Designing a minibinder for an OTU domain-containing protein

The target is an OTU domain-containing protein from Puccinia striiformis.

Target sequence: MSMNREQSKYANVRRRMVEEMERQEIYKNTKYLAVVADEVPYNQILANLAYTASPCHMKHWIVFPWHVALMANAFQRPVIHVSNHIMTTHLPLSHGPTNKAPIFLVYLEGRYHYNPFQFSGSVYPAPPISQSWFKWRSNVARDWEAVIQLNQEEWDQRFPVIPGITLNLEDGSSKD

Starting binder: NKPVIVIVIKQFPSGKIKVLLLVLFPKEEGDEEAEEFEELFEKFLNVEEEDFEEFEEENEDVFEKLEELLEEFFEEDFE

Co-folded model of the target and the binder:
Amino acid sequence: MSMNREQSKYANVRRRMVEEMERQEIYKNTKYLAVVADEVPYNQILANLAYTASPCHMKHWIVFPWHVALMANAFQRPVIHVSNHIMTTHLPLSHGPTNKAPIFLVYLEGRYHYNPFQFSGSVYPAPPISQSWFKWRSNVARDWEAVIQLNQEEWDQRFPVIPGITLNLEDGSSKD
Amino acid sequence: NKPVIVIVIKQFPSGKIKVLLLVLFPKEEGDEEAEEFEELFEKFLNVEEEDFEEFEEENEDVFEKLEELLEEFFEEDFE
């Protein structure tokens, strides 16, 4: 049925993430894992990602913040995490810039304020880059910062922080 | 120009998680397909857990269109 077709497609995505995780030495670095994976061991992350018994599509690998960064590296594109509290761009650690379409991971929490069509356009909006990327990016990946700059400006234009007027946002998360 | 992939994750009070996958191109004037996807998102945003199965059945044709676009996306990634 439709569930079985969806499971097959997500299995391919998870397989590519497993392959990238096994190929790249950065994912085995315990200092990196301590920062981005909340101290979950490499083998546990790999086992969780390789687990295929669940029919819940991509959501099992999306639950872990580390999977967002891994997805960016595996698919060689920006992966943008959006919720009411978190707006973060994850860039490939081991690959230079590509022209591939970005992926927006949107978590609906309480009253969600963003229409996904606000993310489309000739220049898609990209929130600030994750801090861990600056610490761990390879030399070839450094060029992403310049490439994504216009997209970060677009984010600031489309989603400005307006003091006292946040009717469609839960504002507490955007303060210092 | 190029599409964006949007993966929307919704958790119901029971703890059950449902996912909506969207492929969005820059919206053109009178783009009926984009309007269908936007309507699907609004329904997904507002649907209650007890109505979810009916929601899926009522919008099966739109879900199939999205599935076809996702297949094209994955093919592009393998090239």
């Amino acid at each position: 049925m439709s569930m079985n077709r969806e499971q097959s497609k997500y299995a391919n995505v998870r397989r590519r993430m497993v392959e990238e995780m096994e190929r790249q030495e950065i994912y085995k670095n315990t200092k990196y894992l301590a920062v981005v994976a909340d101290e979950v061991p490499y083998n546990q992350i790999l086992a969780n990602l390789a687990y295929t018994a669940s029919p819940c599509h991509m959501k099992h690998w999306i639950v872990f913040p580390w999977h967002v960064a891994l997805m960016a590296n595996a698919f060689q594109r920006p992966v943008i995490h959006v919720s009411n509290h978190i707006m973060t761009t994850h860039l490939p650690l081991s690959h230079g810039p590509t022209n591939k379409a970005p992926i927006f991971l949107v978590y609906l929490e309480g009253r969600y304020h963003y229409n996904p069509f606000q993310f489309s356009g000739s220049v898609y909006p990209a929130p600030p880059i994750s801090q861990s990327w600056f610490k761990w990016r390879s030399n070839v990946a450094r060029d992403w910062e310049a490439v994504i700059q216009l997209n970060q400006e677009e984010w600031d234009q489309r989603f400005p922080v307006i003091p006292g007027i946040t009717l469609n946002l839960e504002d507490g998360s955007s303060k210092d | 120009n190029k599409p964006v992939i949007v993966i929307v994750i919704k958790q119901f009070p029971s703890g059950k998680i449902k996912v909506l996958l969207l492929v969005l191109f820059p919206k053109e004037e009178g783009d009926e397909e984009a309007e269908e996807f936007e309507e699907l998102f609004e329904k997904f945003l507002n649907v209650e857990e007890e109505d979810f199965e009916e929601f899926e059945e009522e919008n099966e044709d739109v879900f199939e269109k999205l599935e076809e676009l996702l297949e094209e996306f994955f093919e592009e990634d393998f090239e």

Every structure and every effect on binding described here is a computer prediction, and none has been measured.

Round 1. Our model estimates that V4L+I17D+L22W+L24M weakens binding relative to the starting design. On the binder's second strand, L22 and L24 both lie against target P116, and L24 also meets target F117. The larger W22 touches target W61 instead, while M24 and D17 find no steady partner. On the first strand, L4 trades target S120 for F119. Looser cover over that hydrophobic proline and phenylalanine is a plausible cause, though we cannot single out a substitution. The starting design remains the current lead.

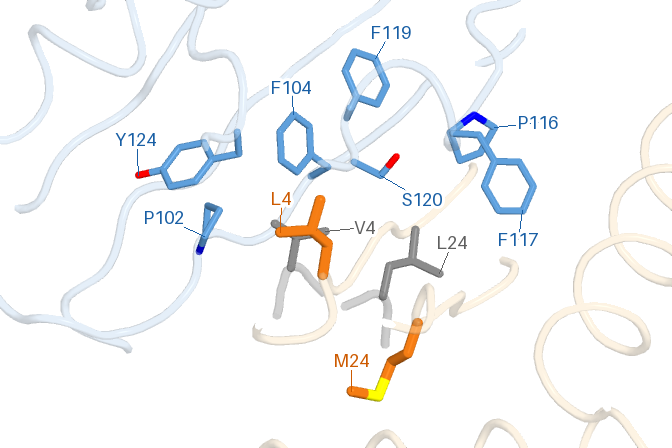
V4L and L24M near target P102, F104, P116 and F117, with old side chains in gray, new ones in orange and target residues in blue. Throughout, dashed lines are the polar contacts of just the one model drawn; the description keeps to bonds found in a majority of the models.

Round 2. The short version for A34F+F37M+F44L+F74M: likely much worse binding. In the binder's first helix, F34 now rests on target F117, M37 stays with that same ring, and L44 still meets target L108. In the second helix, position 74 moves from target V13 to F75. Swapping broad aromatic rings for more flexible side chains may spoil the packing, but the contacts alone do not account for such a drop. We keep the current lead.

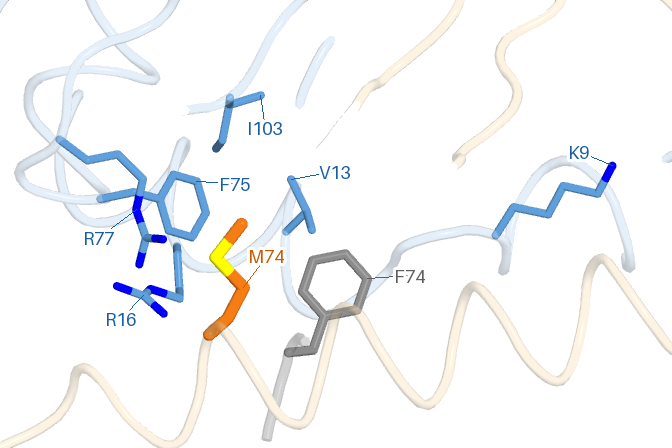
F74M with target V13, R16, F75 and I103.

Round 3. For the F63L variant, the predicted affinity improves. Neither phenylalanine nor leucine at this spot in the second helix holds a steady contact with the target. The differences appear elsewhere: binder I7 gains target I62, binder V8 gains target P116, and binder I17 moves from target K59 to V63. The benefit is presumably indirect, with the smaller side chain perhaps letting the binder's strands settle more snugly. F63L becomes the current lead.

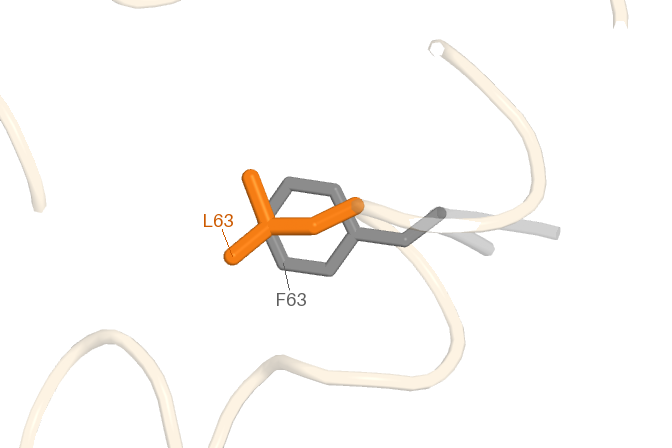
F63L, with no target residue near enough to be drawn.

Round 4. With I9H+L24V+F41S+E71A, expected affinity falls far below that of the current lead. Binder H9 preserves the backbone hydrogen bonds to target V106 and L108, V24 still meets target F117, and A71 still meets target K9. The clearest loss is in the first helix, where the ring of F41 covers target P116 and F117 but a small, polar serine only grazes the area. That makes F41S a suspect, although it is never tested alone. We set the variant aside.

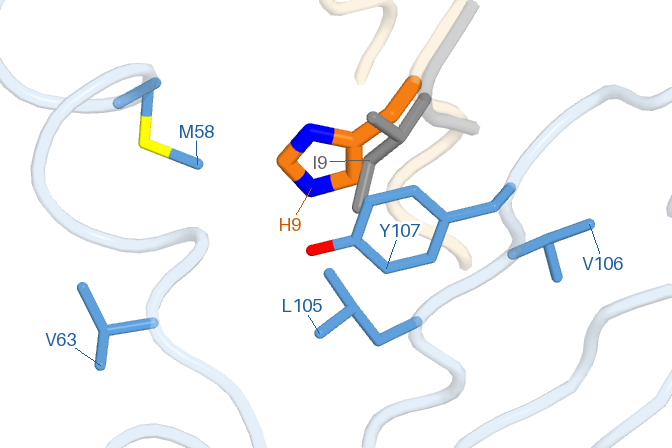
I9H with target L105, V106 and Y107.

Round 5. Here we examine V4L+E38K+E71T+F74V, and predicted binding is essentially unaffected. Binder L4 keeps target P102 and Y124 but loses F104. Position 38 leans on target F117 with either charge, suggesting that the side chain's carbon stem is what serves there. In the second helix, T71 and V74 give up their contacts, while binder D77 gains a salt bridge to target R16. Losses and gains may cancel, and the current lead stays.

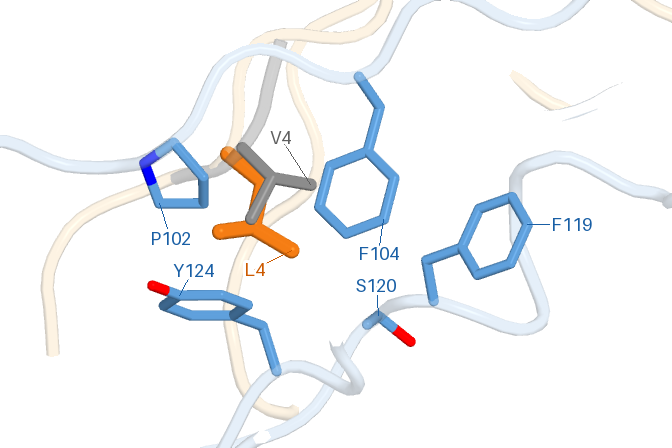
V4L with target P102, F104 and Y124.

Round 6. The model estimates that P26L diminishes binding. The proline, in the loop after the binder's second strand, has no steady partner in the current lead, whereas leucine reaches target G121. Meanwhile, binder I7 and I17 lose target I62 and V63. Proline restricts the backbone, so replacing it may relax a loop that helps position the strands, at a cost the new contact does not repay. We retain the proline.

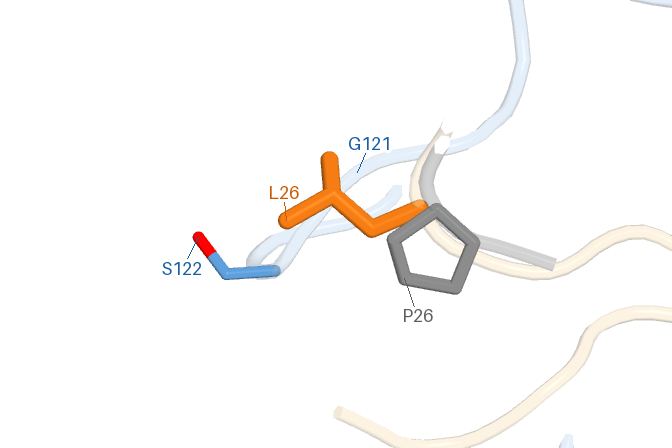
P26L with target G121 and S122.

Round 7. In short, E64D likely brings no real change in binding. The glutamate in the second helix has no regular partner, and the shorter aspartate forms a salt bridge with target R5. Why does that not help? Exposed charges are already well solvated by water, so pairing them often yields little, which may be the case here. We keep the current lead.

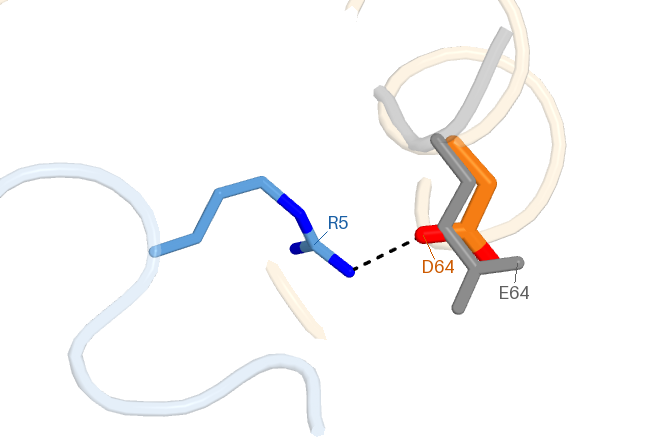
E64D with target R5, the old binder laid onto the new pose.

Round 8. For the I7M+K18R+E71F+F73Y variant, the computed affinity rises. On the first strand, M7 keeps the backbone hydrogen bonds to target F104 and V106 and still lies against L105, but lets go of I62 and I103. Binder F71 and Y73 lose the contacts their predecessors make with target K9 and A101, and position 18 stays unengaged. These losses do not explain the gain, which might come from within the binder's own fold. All four substitutions pass together into the current lead.

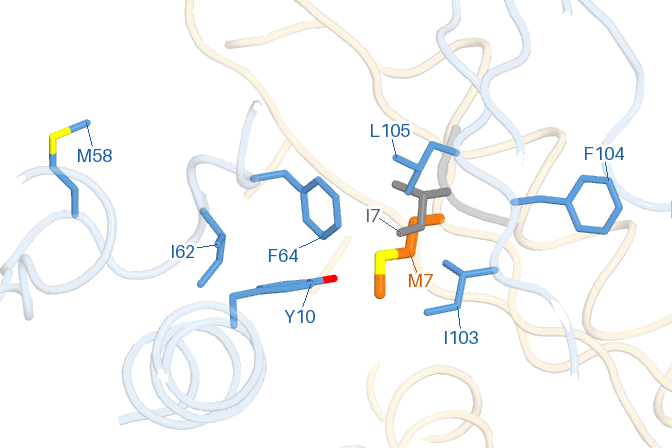
I7M with target I62, I103, F104 and L105.

Round 9. With M7L, expected affinity shows no real departure from the current lead. Leucine makes the same backbone hydrogen bonds, keeps target L105 and adds target M58. Isoleucine, methionine and leucine have now all supported this pairing between binder and target strands, so the position seems to accept hydrophobic side chains of this size in several shapes. Methionine stays.

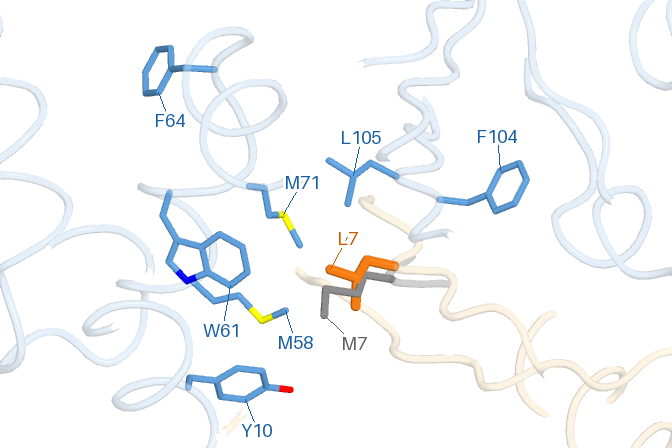
M7L with target M58, F104 and L105.

Round 10. Next we examine V8S, and predicted binding is greatly diminished. In the current lead, this first-strand valine nestles against target L108 and P116. With serine, the model can no longer place the binder reliably, so we have no new contacts to read. Valine is hydrophobic and favors a strand, while serine is polar and favors it less, so both the packing and the strand itself may suffer. We keep the valine.

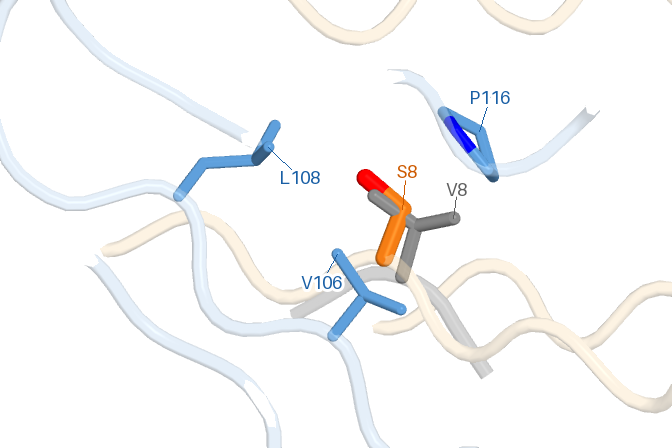
V8S with target V106, L108 and P116, the variant laid onto the earlier design's pose.

Round 11. Our model estimates that L24Y sharply reduces binding. Like leucine, the tyrosine touches target F117, and it adds a hydrogen bond to that residue's backbone and a contact with target F119. But its neighbors pay: binder V8 loses target P116, and binder F37 loses target F117. The ring probably crowds a patch that several binder side chains share. Since the earlier methionine and valine also appear in variants that fall behind, leucine's particular shape may matter. It stays.

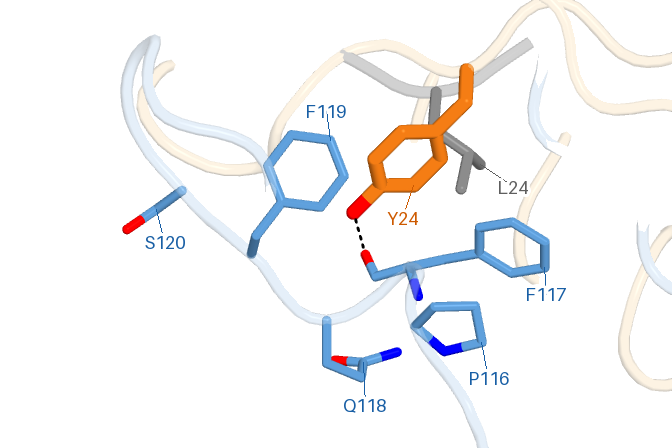
L24Y with target P116, F117 and F119.

Round 12. The short version for V19I: likely no change in binding. Both side chains reach from the binder's second strand to target Y10. There appears to be room for the extra carbon beside that ring, but nothing to gain from it. The current lead stands.

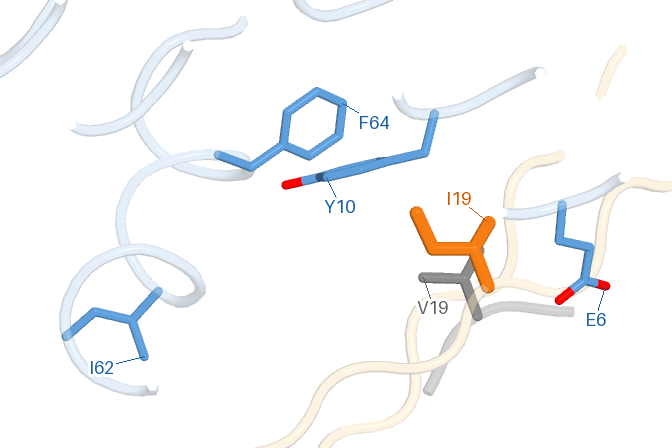
V19I with target E6, Y10, I62 and F64.

Round 13. For the Q11L+L24F+F52R+D77N variant, the predicted affinity declines steeply, and no dependable bound arrangement emerges. In the current lead, binder Q11 and F52 have no steady partners, but D77 forms salt bridges with target R77 and K100, which neutral asparagine cannot do. L24F also puts a ring where tyrosine has just fared badly. Either could contribute, and we cannot separate them from the other substitutions. None is carried forward.

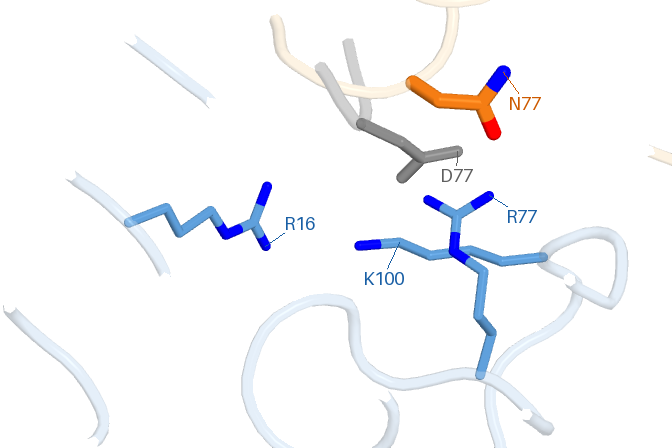
D77N with target R16, R77 and K100.

Round 14. With K16V, expected affinity is level with the current lead. Neither the charged lysine nor the hydrophobic valine engages the target consistently from this part of the second strand. Binder I9 picks up target I62 and binder V4 drops target S120, with no apparent net effect. We keep the lysine.

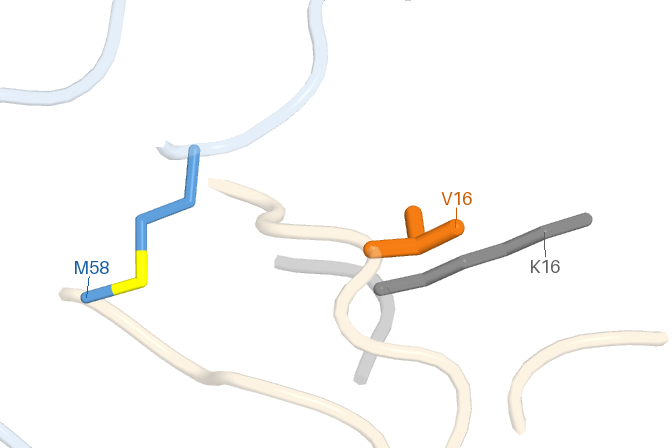
K16V with target M58.

Round 15. Here we examine V8D+I17R+A34F+L45I, and modelled binding is far weaker, with no trustworthy placement of the binder. In the current lead, binder I17 and A34 only brush the target, while L45 lies against target L108 and H113. Aspartate at position 8 would bring a charge up to hydrophobic target L108 and P116. That fits what serine does there, although the other substitutions may share the blame. The current lead is unchanged.

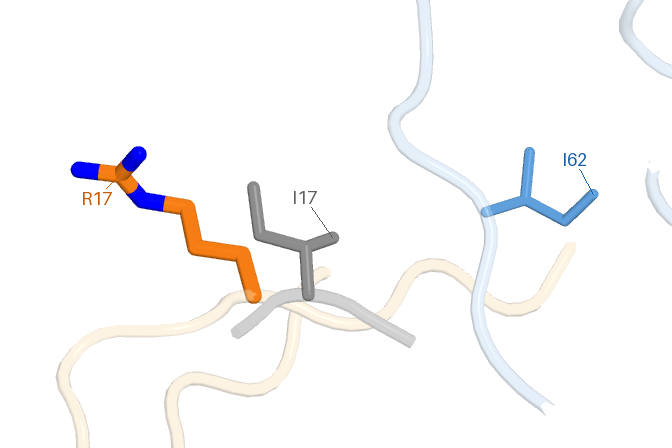
I17R with target I62, the variant laid onto the earlier design's pose.

Round 16. The model estimates that F52S leaves binding about where it is. This second-helix position has no steady target contact before or after. Even removing a large aromatic ring appears tolerable here, in contrast to the modest trim at position 8, where the side chain meets the target. We stay with phenylalanine.

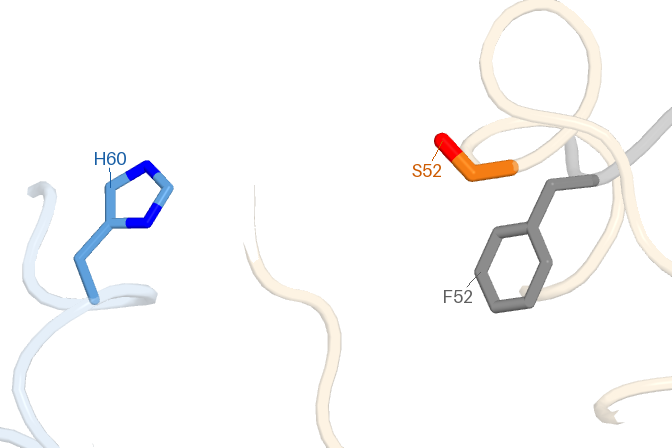
F52S with target H60.

Round 17. The short version for V6I+I9E+E67Q+E79Q: likely much poorer binding. The binder shifts on the target. Its E9 keeps the backbone hydrogen bond to target V106 but loses the one to L108, and Q67 gives up the salt bridge to target R5. Binder I6 reaches target P116 and F117 as V8 loses P116, while position 79 remains unengaged. A charge at position 9 may fray the strand pairing, though this round cannot isolate it. We keep the current lead.

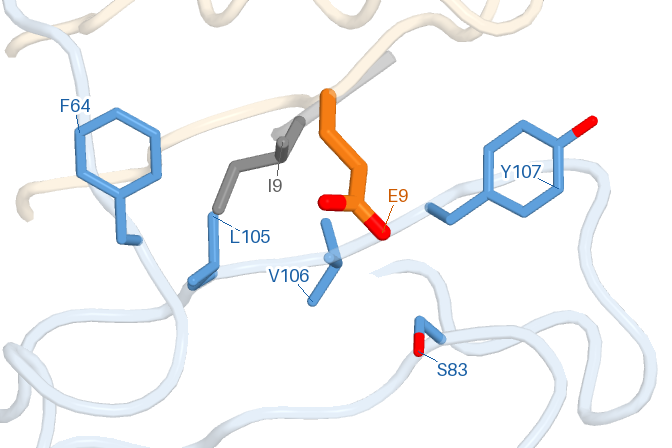
I9E with target L105, V106 and Y107.

The best design overall is the one from round 8, carrying I7M+K18R+F63L+E71F+F73Y. It is predicted to bind far better than the start, and the model is confident in its interface.

Final binder: NKPVIVMVIKQFPSGKIRVLLLVLFPKEEGDEEAEEFEELFEKFLNVEEEDFEEFEEENEDVLEKLEELLFEYFEEDFE

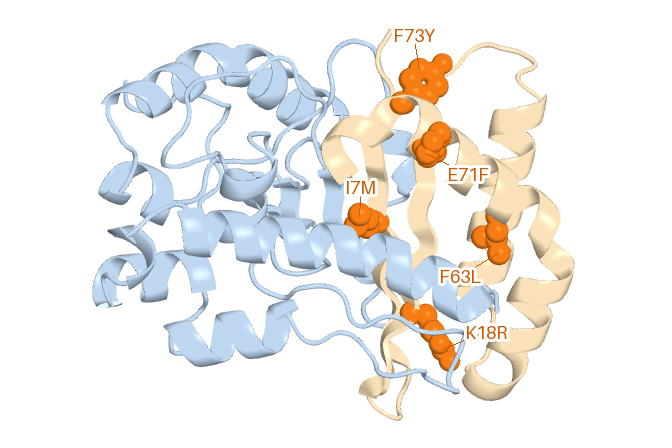
The whole final complex, with the target in pale blue, the binder in pale orange and side chains that differ from the start as orange spheres.

So what does this target want? The predictions favor a binder strand paired alongside the target's own, with binder positions 5, 7 and 9 making backbone hydrogen bonds to target F104, V106 and L108. They favor hydrophobic side chains along that strand: valines at 4 and 6 against target F104, methionine or leucine at 7 against target L105, isoleucine at 9 against target Y107, and especially valine at 8 against target L108 and P116.

Next to the strand, they favor close hydrophobic cover. Binder L22, L24, F37 and F41 gather over target P116 and F117, and binder F44 and L45 cover target L108. Farther out, valine or isoleucine at 19 suits target Y10, and the binder's acidic E67 and D77 pair with target R5, R77 and K100, although their individual worth is untested. Within the binder, the predictions prefer proline at 26 and leucine at 63.

They argue against a polar side chain at 8 or an aromatic ring at 24 and, less firmly because those substitutions come in groups, against a polar residue at 9 or a small one at 41. An added contact is no guarantee of better predicted binding, and it seems most valuable to preserve the strand pairing and the packing around it.